The binder covered a surface of the DUF2267 domain-containing protein from Alphaproteobacteria where helices, strands and loops met. Aromatic side chains lay there beside polar and charged ones, facing a minibinder of 63 residues folded into three helices.

Target sequence: MSDQWQHQLRIYLADELAEVARRDPAAPALGLLPRVLEKHSATMKCQLDAFADYVAEAETHGIAGYPLYEWTKTTIEDRAKRAKHLRSFALHVGGEAVYSKQEADALEADLLPVVDGTAILRISRHDTNPANNPQMPERYREPHA

Starting binder sequence: SFLDMFKGMTLEEVKRLFKDRLKFLYNRFKNTSSDDEISEAAINYMNTHAIYMKFLREWKAAQ

Predicted starting complex, target first:
């Protein structure tokens, strides 16, 4: 059975490069990263900006539907708490925050040569599969592969 | 395809599945003690919500 669960890749940048990327994701300082992303119809979203979007959406539509509102607002407003989210960029593919294992694998393979450990620090992956996440009711969990 | 993940389920069964999953993740978020763990739980919640929204869009488009 093919893996239909959705994935999100993230890329982590050193502080100075992250500031550049947040303002201009095509900046020359990013080297080959923008070309790889464009090849895969991918864009970078700074994690702090994603949180800010969540807060703004909640304030527009009513906070009752946004259970993470207070924590998220506090996080973006607190200098110490927000610092790590300025370095973290969620990768969107085809305009989607989550995408297939195939799409994630293809993008990750092209990104790995771009990672240098000093400016472009590392890549991580979020897998939404309940079997790889916190405990789910047994009827929801996929059979072992 | 993405929708094949839910083959044999009604729309209401899938909605319940995601609502139960999101409730579970929210409760974990509330009960976790370290800022790093809380941050990861929050991001996991938001990503799971994104997959639910993707399902709803694709279901509607397939009708």
């Amino acid at each position: 059975m093919s893996d239909q669960w959705q994935h999100q890749l993230r890329i982590y940048l050193a502080d100075e490069l992250a500031e550049v990327a947040r303002r201009d994701p095509a900046a020359p300082a990013l080297g080959l990263l923008p070309r790889v992303l464009e090849k895969h119809s991918a864009t970078m979203k700074c994690q702090l900006d994603a949180f800010a979007d969540y807060v703004a959406e909640a304030e527009t539509h009513g906070i009752a539907g946004y259970p993470l509102y207070e924590w998220t607002k506090t996080t973006i407003e607190d200098r110490a708490k927000r610092a790590k989210h300025l370095r973290s960029f969620a990768l969107h593919v085809g305009g989607e925050a989550v995408y297939s294992k195939q799409e994630a694998d293809a993008l990750e393979a092209d990104l790995l040569p771009v990672v240098d450990g000093t400016a472009i620090l590392r890549i991580s992956r979020h897998d939404t599969n309940p079997a790889n996440n916190p405990q789910m009711p047994e009827r929801y969990r996929e059979p072992h592969a | 395809s993405f929708l094949d993940m839910f083959k044999g389920m009604t729309l209401e069964e899938v909605k319940r599945l995601f609502k139960d999953r999101l409730k579970f993740l929210y409760n974990r978020f509330k009960n976790t003690s370290s800022d790093d763990e809380i941050s990861e739980a929050a991001i996991n919640y938001m990503n799971t919500h994104a997959i639910y929204m993707k399902f709803l869009r694709e279901w509607k488009a397939a009708q």

Every verdict on binding, like every structure, came from prediction rather than measurement. Each candidate carried substitutions in the binder and was compared with the working design, the best sequence up to that point.

## Candidate 1

E40D+A42V+Y45E altered helix 3, where E40 bonded to target R10 and H126, A42 touched target W71, and Y45 lay against target P67 and L68. The candidate ranked far worse. The binder shifted, and although V42 reached more of the target, D40 had no steady partner and E45 kept only target L68. A carboxylate probably suited that nonpolar patch poorly, but its effect was not isolated.

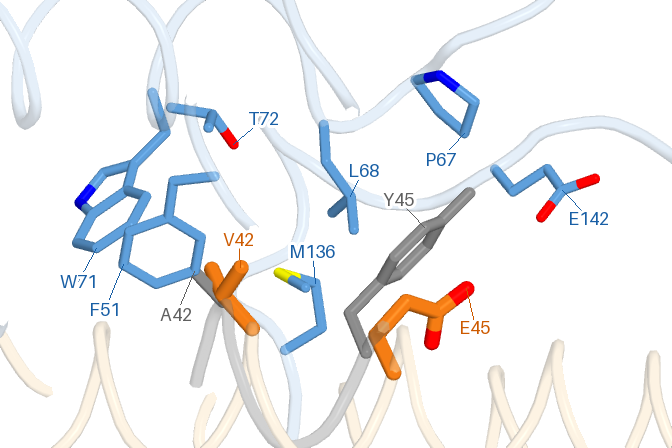
A42V and Y45E near target F51, P67, L68 and W71, with old side chains gray, new ones orange and target residues blue. Dashes in these pictures mark polar contacts in a single prediction; a bond that most other predictions lack is treated as absent in the text.

## Candidate 2

R28L+M46K replaced an arginine in helix 2 that grazed target P134 and a methionine in helix 3 nestled among target F51, Y54 and L68. Predicted binding was much weaker. In a shifted pose, L28 made no lasting contact, while K46 kept the methionine's neighbors and hydrogen-bonded to target T72. That bond may not have repaid the cost of placing a charge among hydrophobic groups.

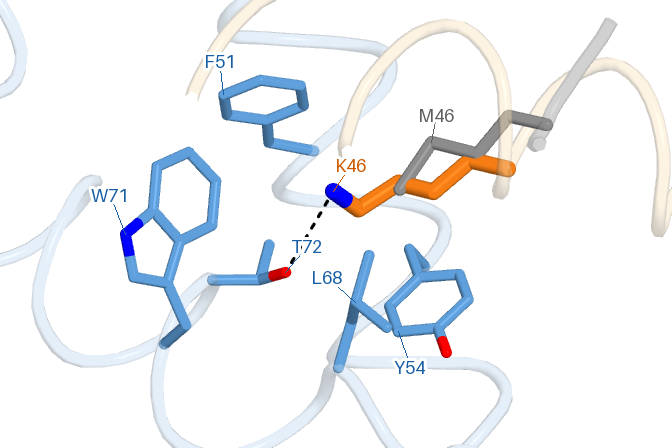
M46K beside target F51, Y54, L68 and T72.

## Candidate 3

Before L25M+F29S+D35A, L25 had no steady partner, F29 in helix 2 rested on target L68 and W71, and D35 formed a salt bridge with target K84. The combination was predicted to be severely damaging. M25 remained unengaged, S29 and A35 only brushed the target, and binder E40 lost its salt bridge. Removing the ring that covered a hydrophobic patch was a plausible cause.

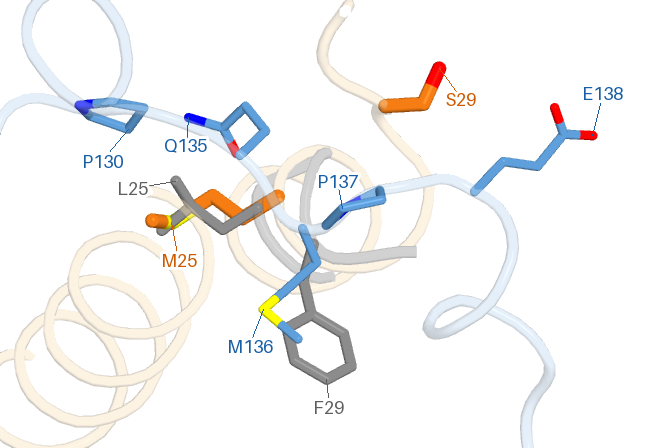
F29S and L25M near target Q135 and M136, with the old binder laid onto the new pose.

## Candidate 4

R21V+Y26M+I43K changed residues that touched target P130 and M136 (R21), target P67 and L68 (Y26), and target R10, Q47 and F51 (I43). It ranked worse. V21 kept only target M136, and M26 retained the tyrosine's partners. K43 brought a positive charge close to target R10, suggesting repulsion.

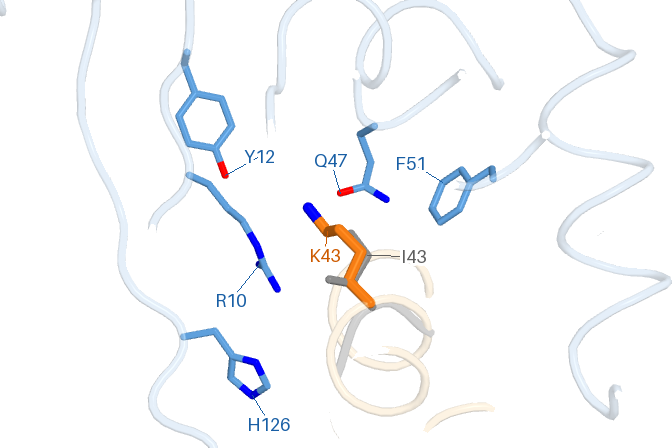
I43K among target R10, Q47 and F51.

## Candidate 5

R21M+I43T revisited the arginine against target P130 and M136 and the isoleucine against target R10, Q47 and F51. The pair was predicted to be tolerated, with no gain to carry forward. M21 kept target M136 and T43 kept target Q47. A shift brought binder Y45 and H49 against target Y54, perhaps offsetting the lost packing.

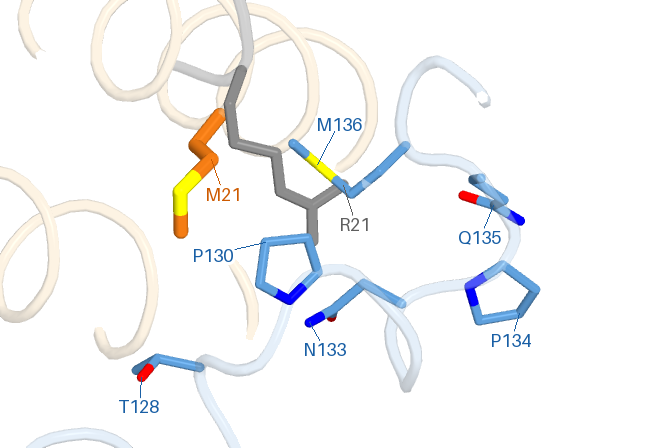
R21M near target P130 and M136.

## Candidate 6

F29Y+I43K added a hydroxyl to the ring on target L68 and W71 and replaced the isoleucine beside target R10. Predicted binding was weaker. The binder moved, but Y29 preserved the ring's contacts. K43 again sat near target R10, and since neutral threonine had been accepted, like charges seemed the likelier problem.

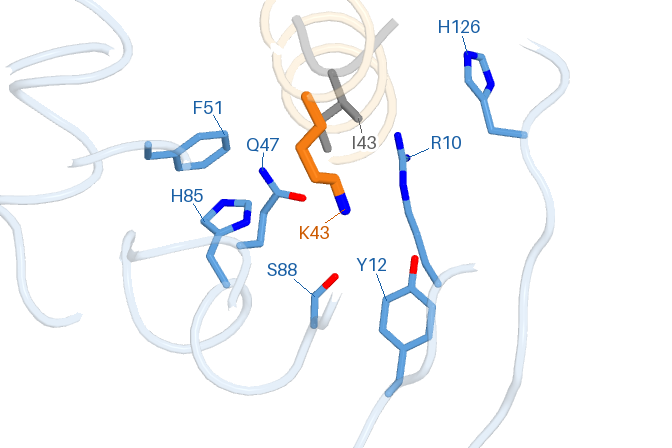
I43K with target R10, Q47, F51 and H85.

## Candidate 7

E40W+A50P+K54E fell within helix 3. E40 had bonded to target R10 and H126, A50 had grazed target A97 and V98, and K54 had hydrogen-bonded to target Q6. The candidate ranked much worse. It could not be placed reliably on the target, so its contacts were unknown. Proline, which lacks a backbone hydrogen-bond donor, may have disturbed the helix at this position.

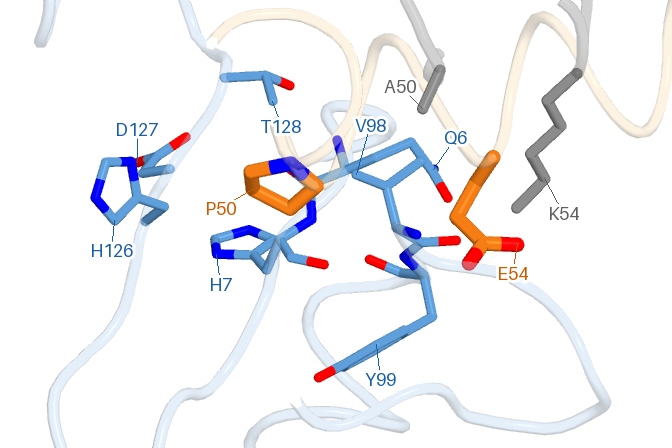
K54E and A50P near target Q6 and V98, with the variant laid onto the earlier pose.

## Candidate 8

R21K+D35S exchanged the arginine on target P130 and M136 and the aspartate paired with target K84. The ranking hardly moved, and the working design stood. Both new side chains made only glancing contact, which implied that neither the arginine's packing nor this salt bridge was essential.

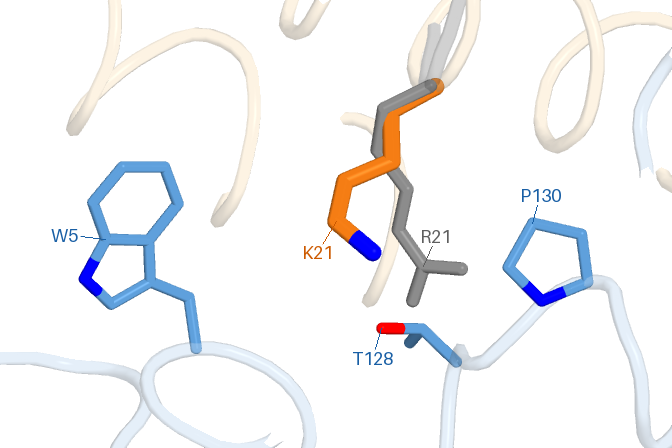
R21K near target T128 and P130, with the old binder laid onto the new pose.

## Candidate 9

L25A+I43Y+N47Y shortened the unengaged L25 and put rings in place of I43, which touched target R10, Q47 and F51, and N47, which hydrogen-bonded to target Q8. Predicted binding was far weaker. The tyrosines found new hydrogen bonds, Y43 to target H92 and Y47 to target E96, but the binder shifted and lost packing at target Q4, P67 and W71. The rings were possibly too bulky for the original fit.

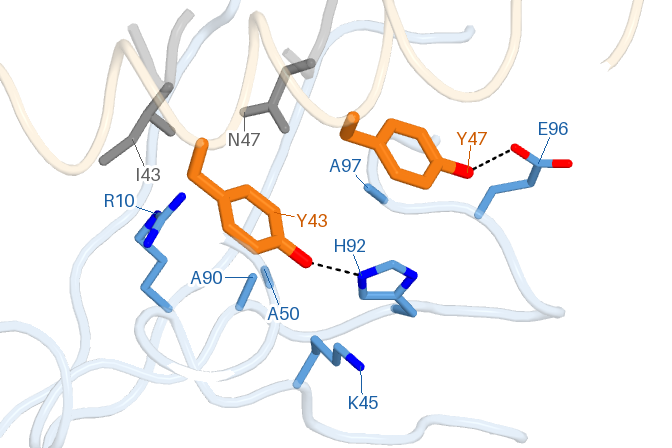
I43Y and N47Y near target A90, H92, E96 and A97.

## Candidate 10

E40W+N44Y replaced the glutamate bonded to target R10 and H126 and an asparagine that skimmed target H126 and N133. It ranked about the same and was not kept. In a shifted pose, W40 lay along target Q135 to P137, while Y44 packed against target H126 and bonded to the backbone of target D127. These contacts may have compensated for the missing salt bridge.

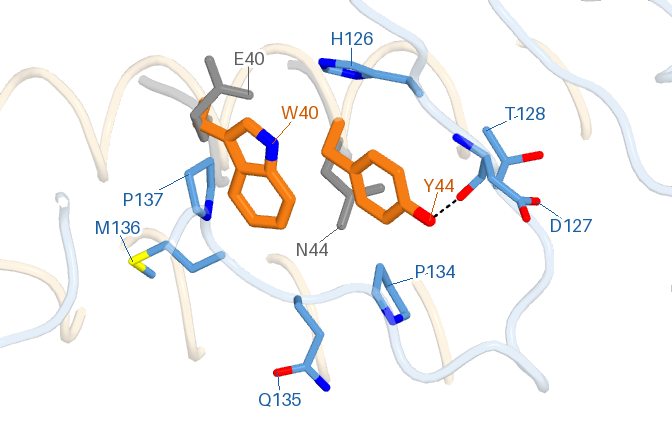
N44Y and E40W against target H126, D127, Q135 and M136.

## Candidate 11

E40L+M46W removed the same glutamate from target R10 and H126 and enlarged the residue among target F51, Y54 and L68. The pair was predicted to be highly damaging. L40 found no stable partner, and W46 touched only target Y54. Nearby packing by binder S39 and I43 also diminished, as though the indole was too large for its site.

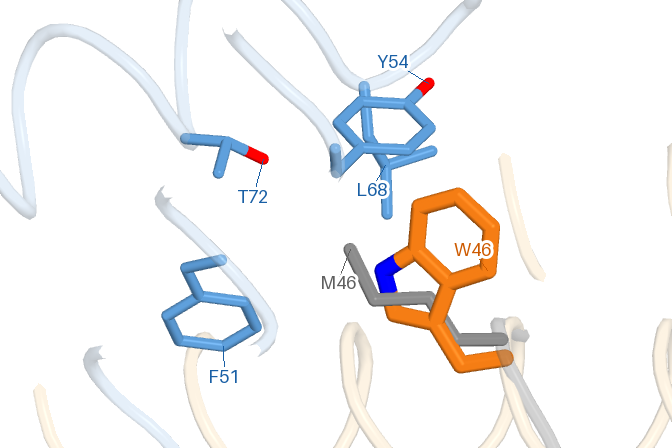
M46W beside target F51, Y54 and L68.

## Candidate 12

I43Q+I51Q put amides in place of isoleucines, the first against target R10, Q47 and F51, the second against target W5 and Q6. Predicted binding was essentially unchanged, so the starting sequence remained the working design. The pose shifted and Q51 met target V98. Q43 kept its neighbors and hydrogen-bonded to target R10, consistent with a site that accepted uncharged polar groups.

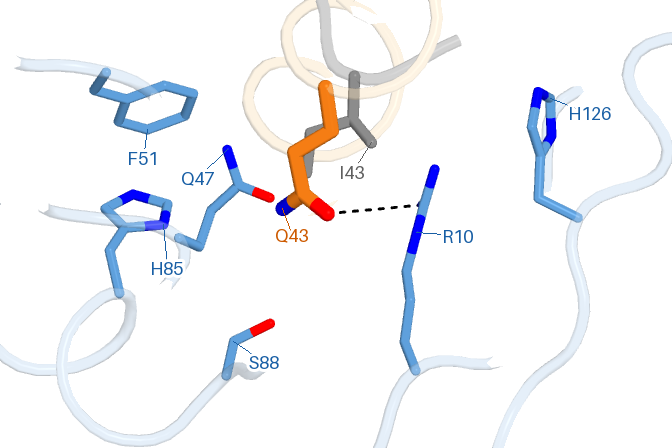
I43Q among target R10, Q47 and F51.

## Candidate 13

L17I+I38M changed a leucine in helix 2 that touched target Y140 and an isoleucine in helix 3 that touched target W71. It ranked better and became the working design. I17 had no steady contact and M38 stayed on target W71, while binder F24 and E40 gained packing on target N133 and H126, respectively. The substituted residues' own contacts did not explain the gain.

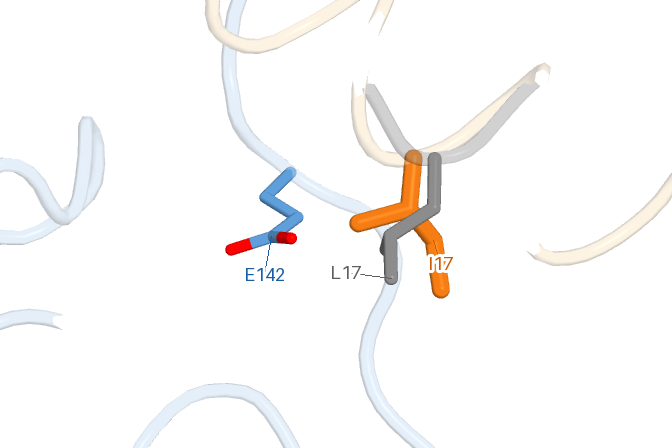
L17I with target E142, the old binder laid onto the new pose.

## Candidate 14

In the new working design, M46 touched target F51, Y54, L68 and T72, and I51 touched target V98. M46V+I51P was predicted to be advantageous, and both substitutions were carried forward. V46 retained target F51 and Y54, and P51 retained target V98. Elsewhere, binder M9 reached target W5, and binder R21 and L25 reached target T128. Smaller side chains may have let other parts of the binder settle closer, though neither could be credited alone.

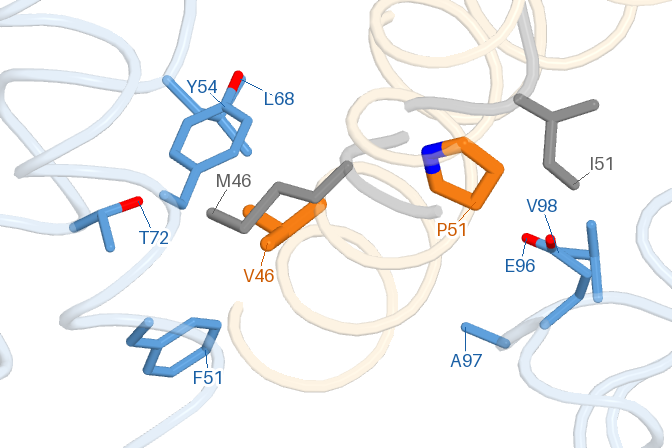
M46V and I51P near target F51, Y54 and V98.

## Candidate 15

R28M+F29N altered neighbors in helix 2, where R28 brushed target N133 and P134 and F29 covered target L68 and W71. The result ranked far worse. The binder shifted, M28 made a backbone hydrogen bond with target R141, and helix 1 lost packing. N29 left the hydrophobic patch, as serine had, strengthening the case for a ring at this position.

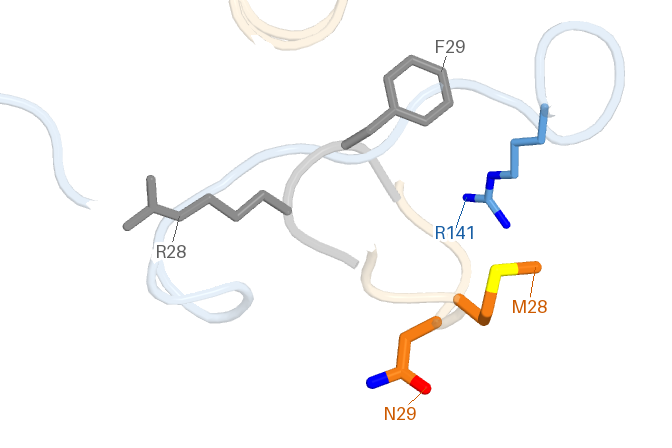
F29N and R28M with target R141, the old binder laid onto the new pose.

## Candidate 16

E40Q+A50S neutralized a glutamate now resting on target H126 and added a hydroxyl to an alanine that grazed target E57. Predicted binding was weaker. S50 hydrogen-bonded to target E57, but Q40 only skimmed target R10, and binder F2 and M9 lost contacts. Giving up the contact at position 40 may have outweighed the new bond.

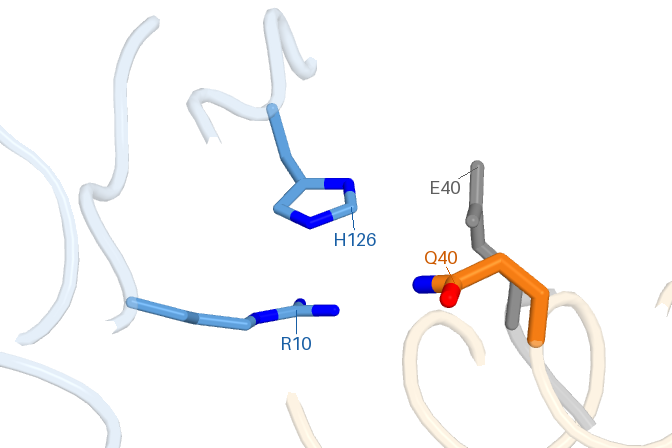
E40Q near target R10 and H126.

## Candidate 17

N44T+H49M replaced an asparagine engaged with target Q8, R10 and H126 and a histidine that lay against target Y66 and hydrogen-bonded to target Y54. The pair was predicted to be tolerated but was not adopted. T44 preserved the hydrogen bonds to target Q8 and R10, and M49 touched both tyrosines, so each probably filled much of its predecessor's role.

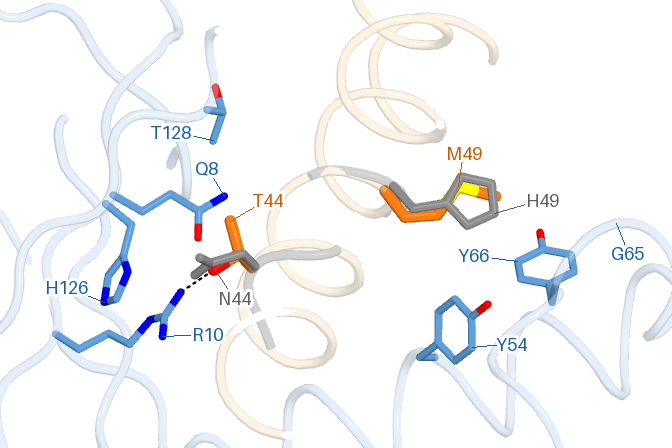
N44T and H49M near target Q8, R10, Y54 and Y66.

## Candidate 18

I17L+L25Y+N27E lay in helix 2, where I17 now touched target W5, L25 touched target T128, and N27 grazed target M136. This candidate ranked better and became the working design. The restored L17 stayed on target W5, and E27 packed against target E142 despite their like charges. Y25 hydrogen-bonded to target H126 and the backbone of target T128, a plausible source of the gain, although it was never tested alone.

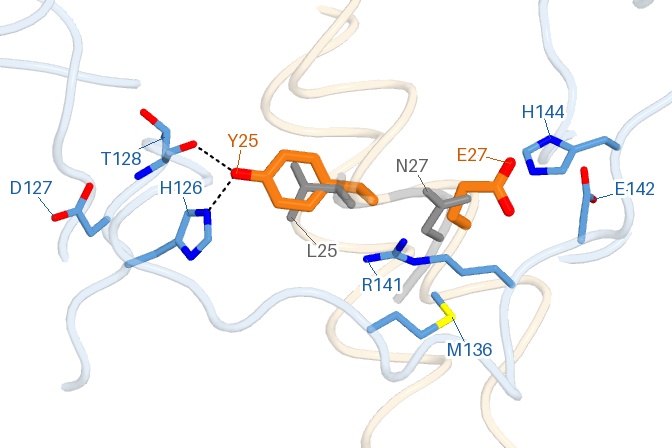
L25Y and N27E near target H126, T128 and E142.

## Candidate 19

Y25A+R28G+D36I removed the tyrosine bonded to target H126 and T128, an arginine skimming the target loop around P134, and an aspartate paired with target K84. Together they were predicted to be severely damaging. The pose shifted, A25 and G28 only brushed target Q135, and I36 had no steady partner. Lost polar bonds and a helix loosened by glycine could each have contributed.

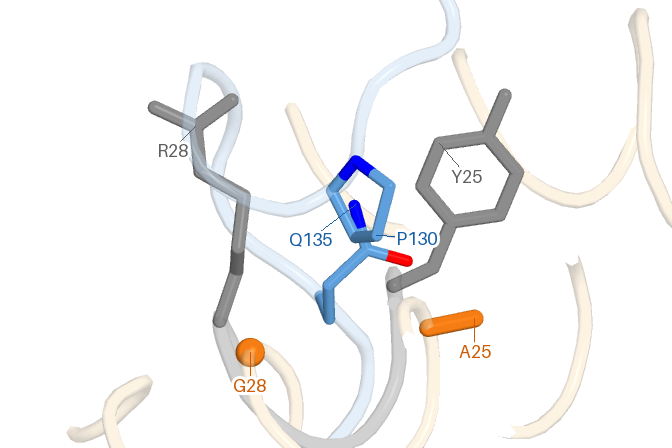
Y25A and R28G near target P130 and Q135, with the old binder laid onto the new pose.

## What the predictions favored

Candidate 18 was the best design overall. It ranked far better than the start, had a confidently predicted interface, and carried L25Y+N27E+I38M+M46V+I51P, position 17 having returned to leucine.

Final binder sequence: SFLDMFKGMTLEEVKRLFKDRLKFYYERFKNTSSDDEMSEAAINYVNTHAPYMKFLREWKAAQ

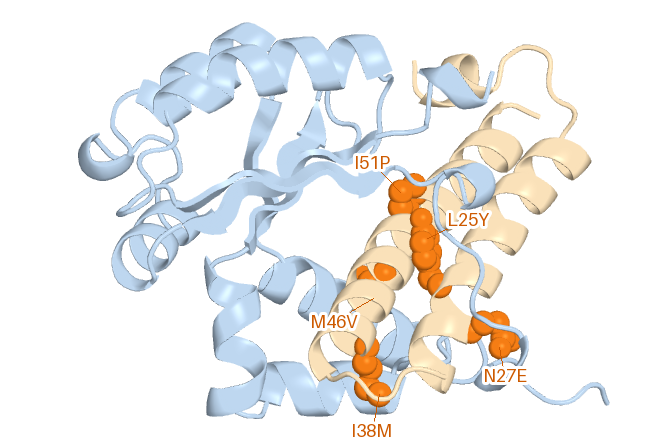
The final complex, with the target pale blue, the binder pale orange and side chains that differ from the start as orange spheres.

The predictions favored nonpolar cover for target F51, Y54, P67, L68 and W71. The binder supplied it with rings at positions 26, 29 and 45, methionine at 38 and a compact hydrophobic residue at 46. Binder M5, F6, L17, F18 and P51 gathered around target W5.

At the polar part of the site, the favored design used tyrosine at 25 to reach target H126 and T128, acidic residues at 36 and 40 to pair with target K84 and R10, and hydrogen-bonding side chains at 44 and 47 beside target R10 and Q8. Binder position 43 accepted uncharged residues of moderate size, and positions 21, 35 and 49 allowed some variation.

The predictions disfavored candidates with a small polar residue at binder position 29, lysine or tyrosine at 43, lysine or tryptophan at 46, glutamate at 45 or proline at 50. Replacing binder E40 was tolerated only alongside new aromatic packing. Because substitutions always came in groups, the recurring patterns at positions 29, 40, 43 and 46 offered the firmest guidance.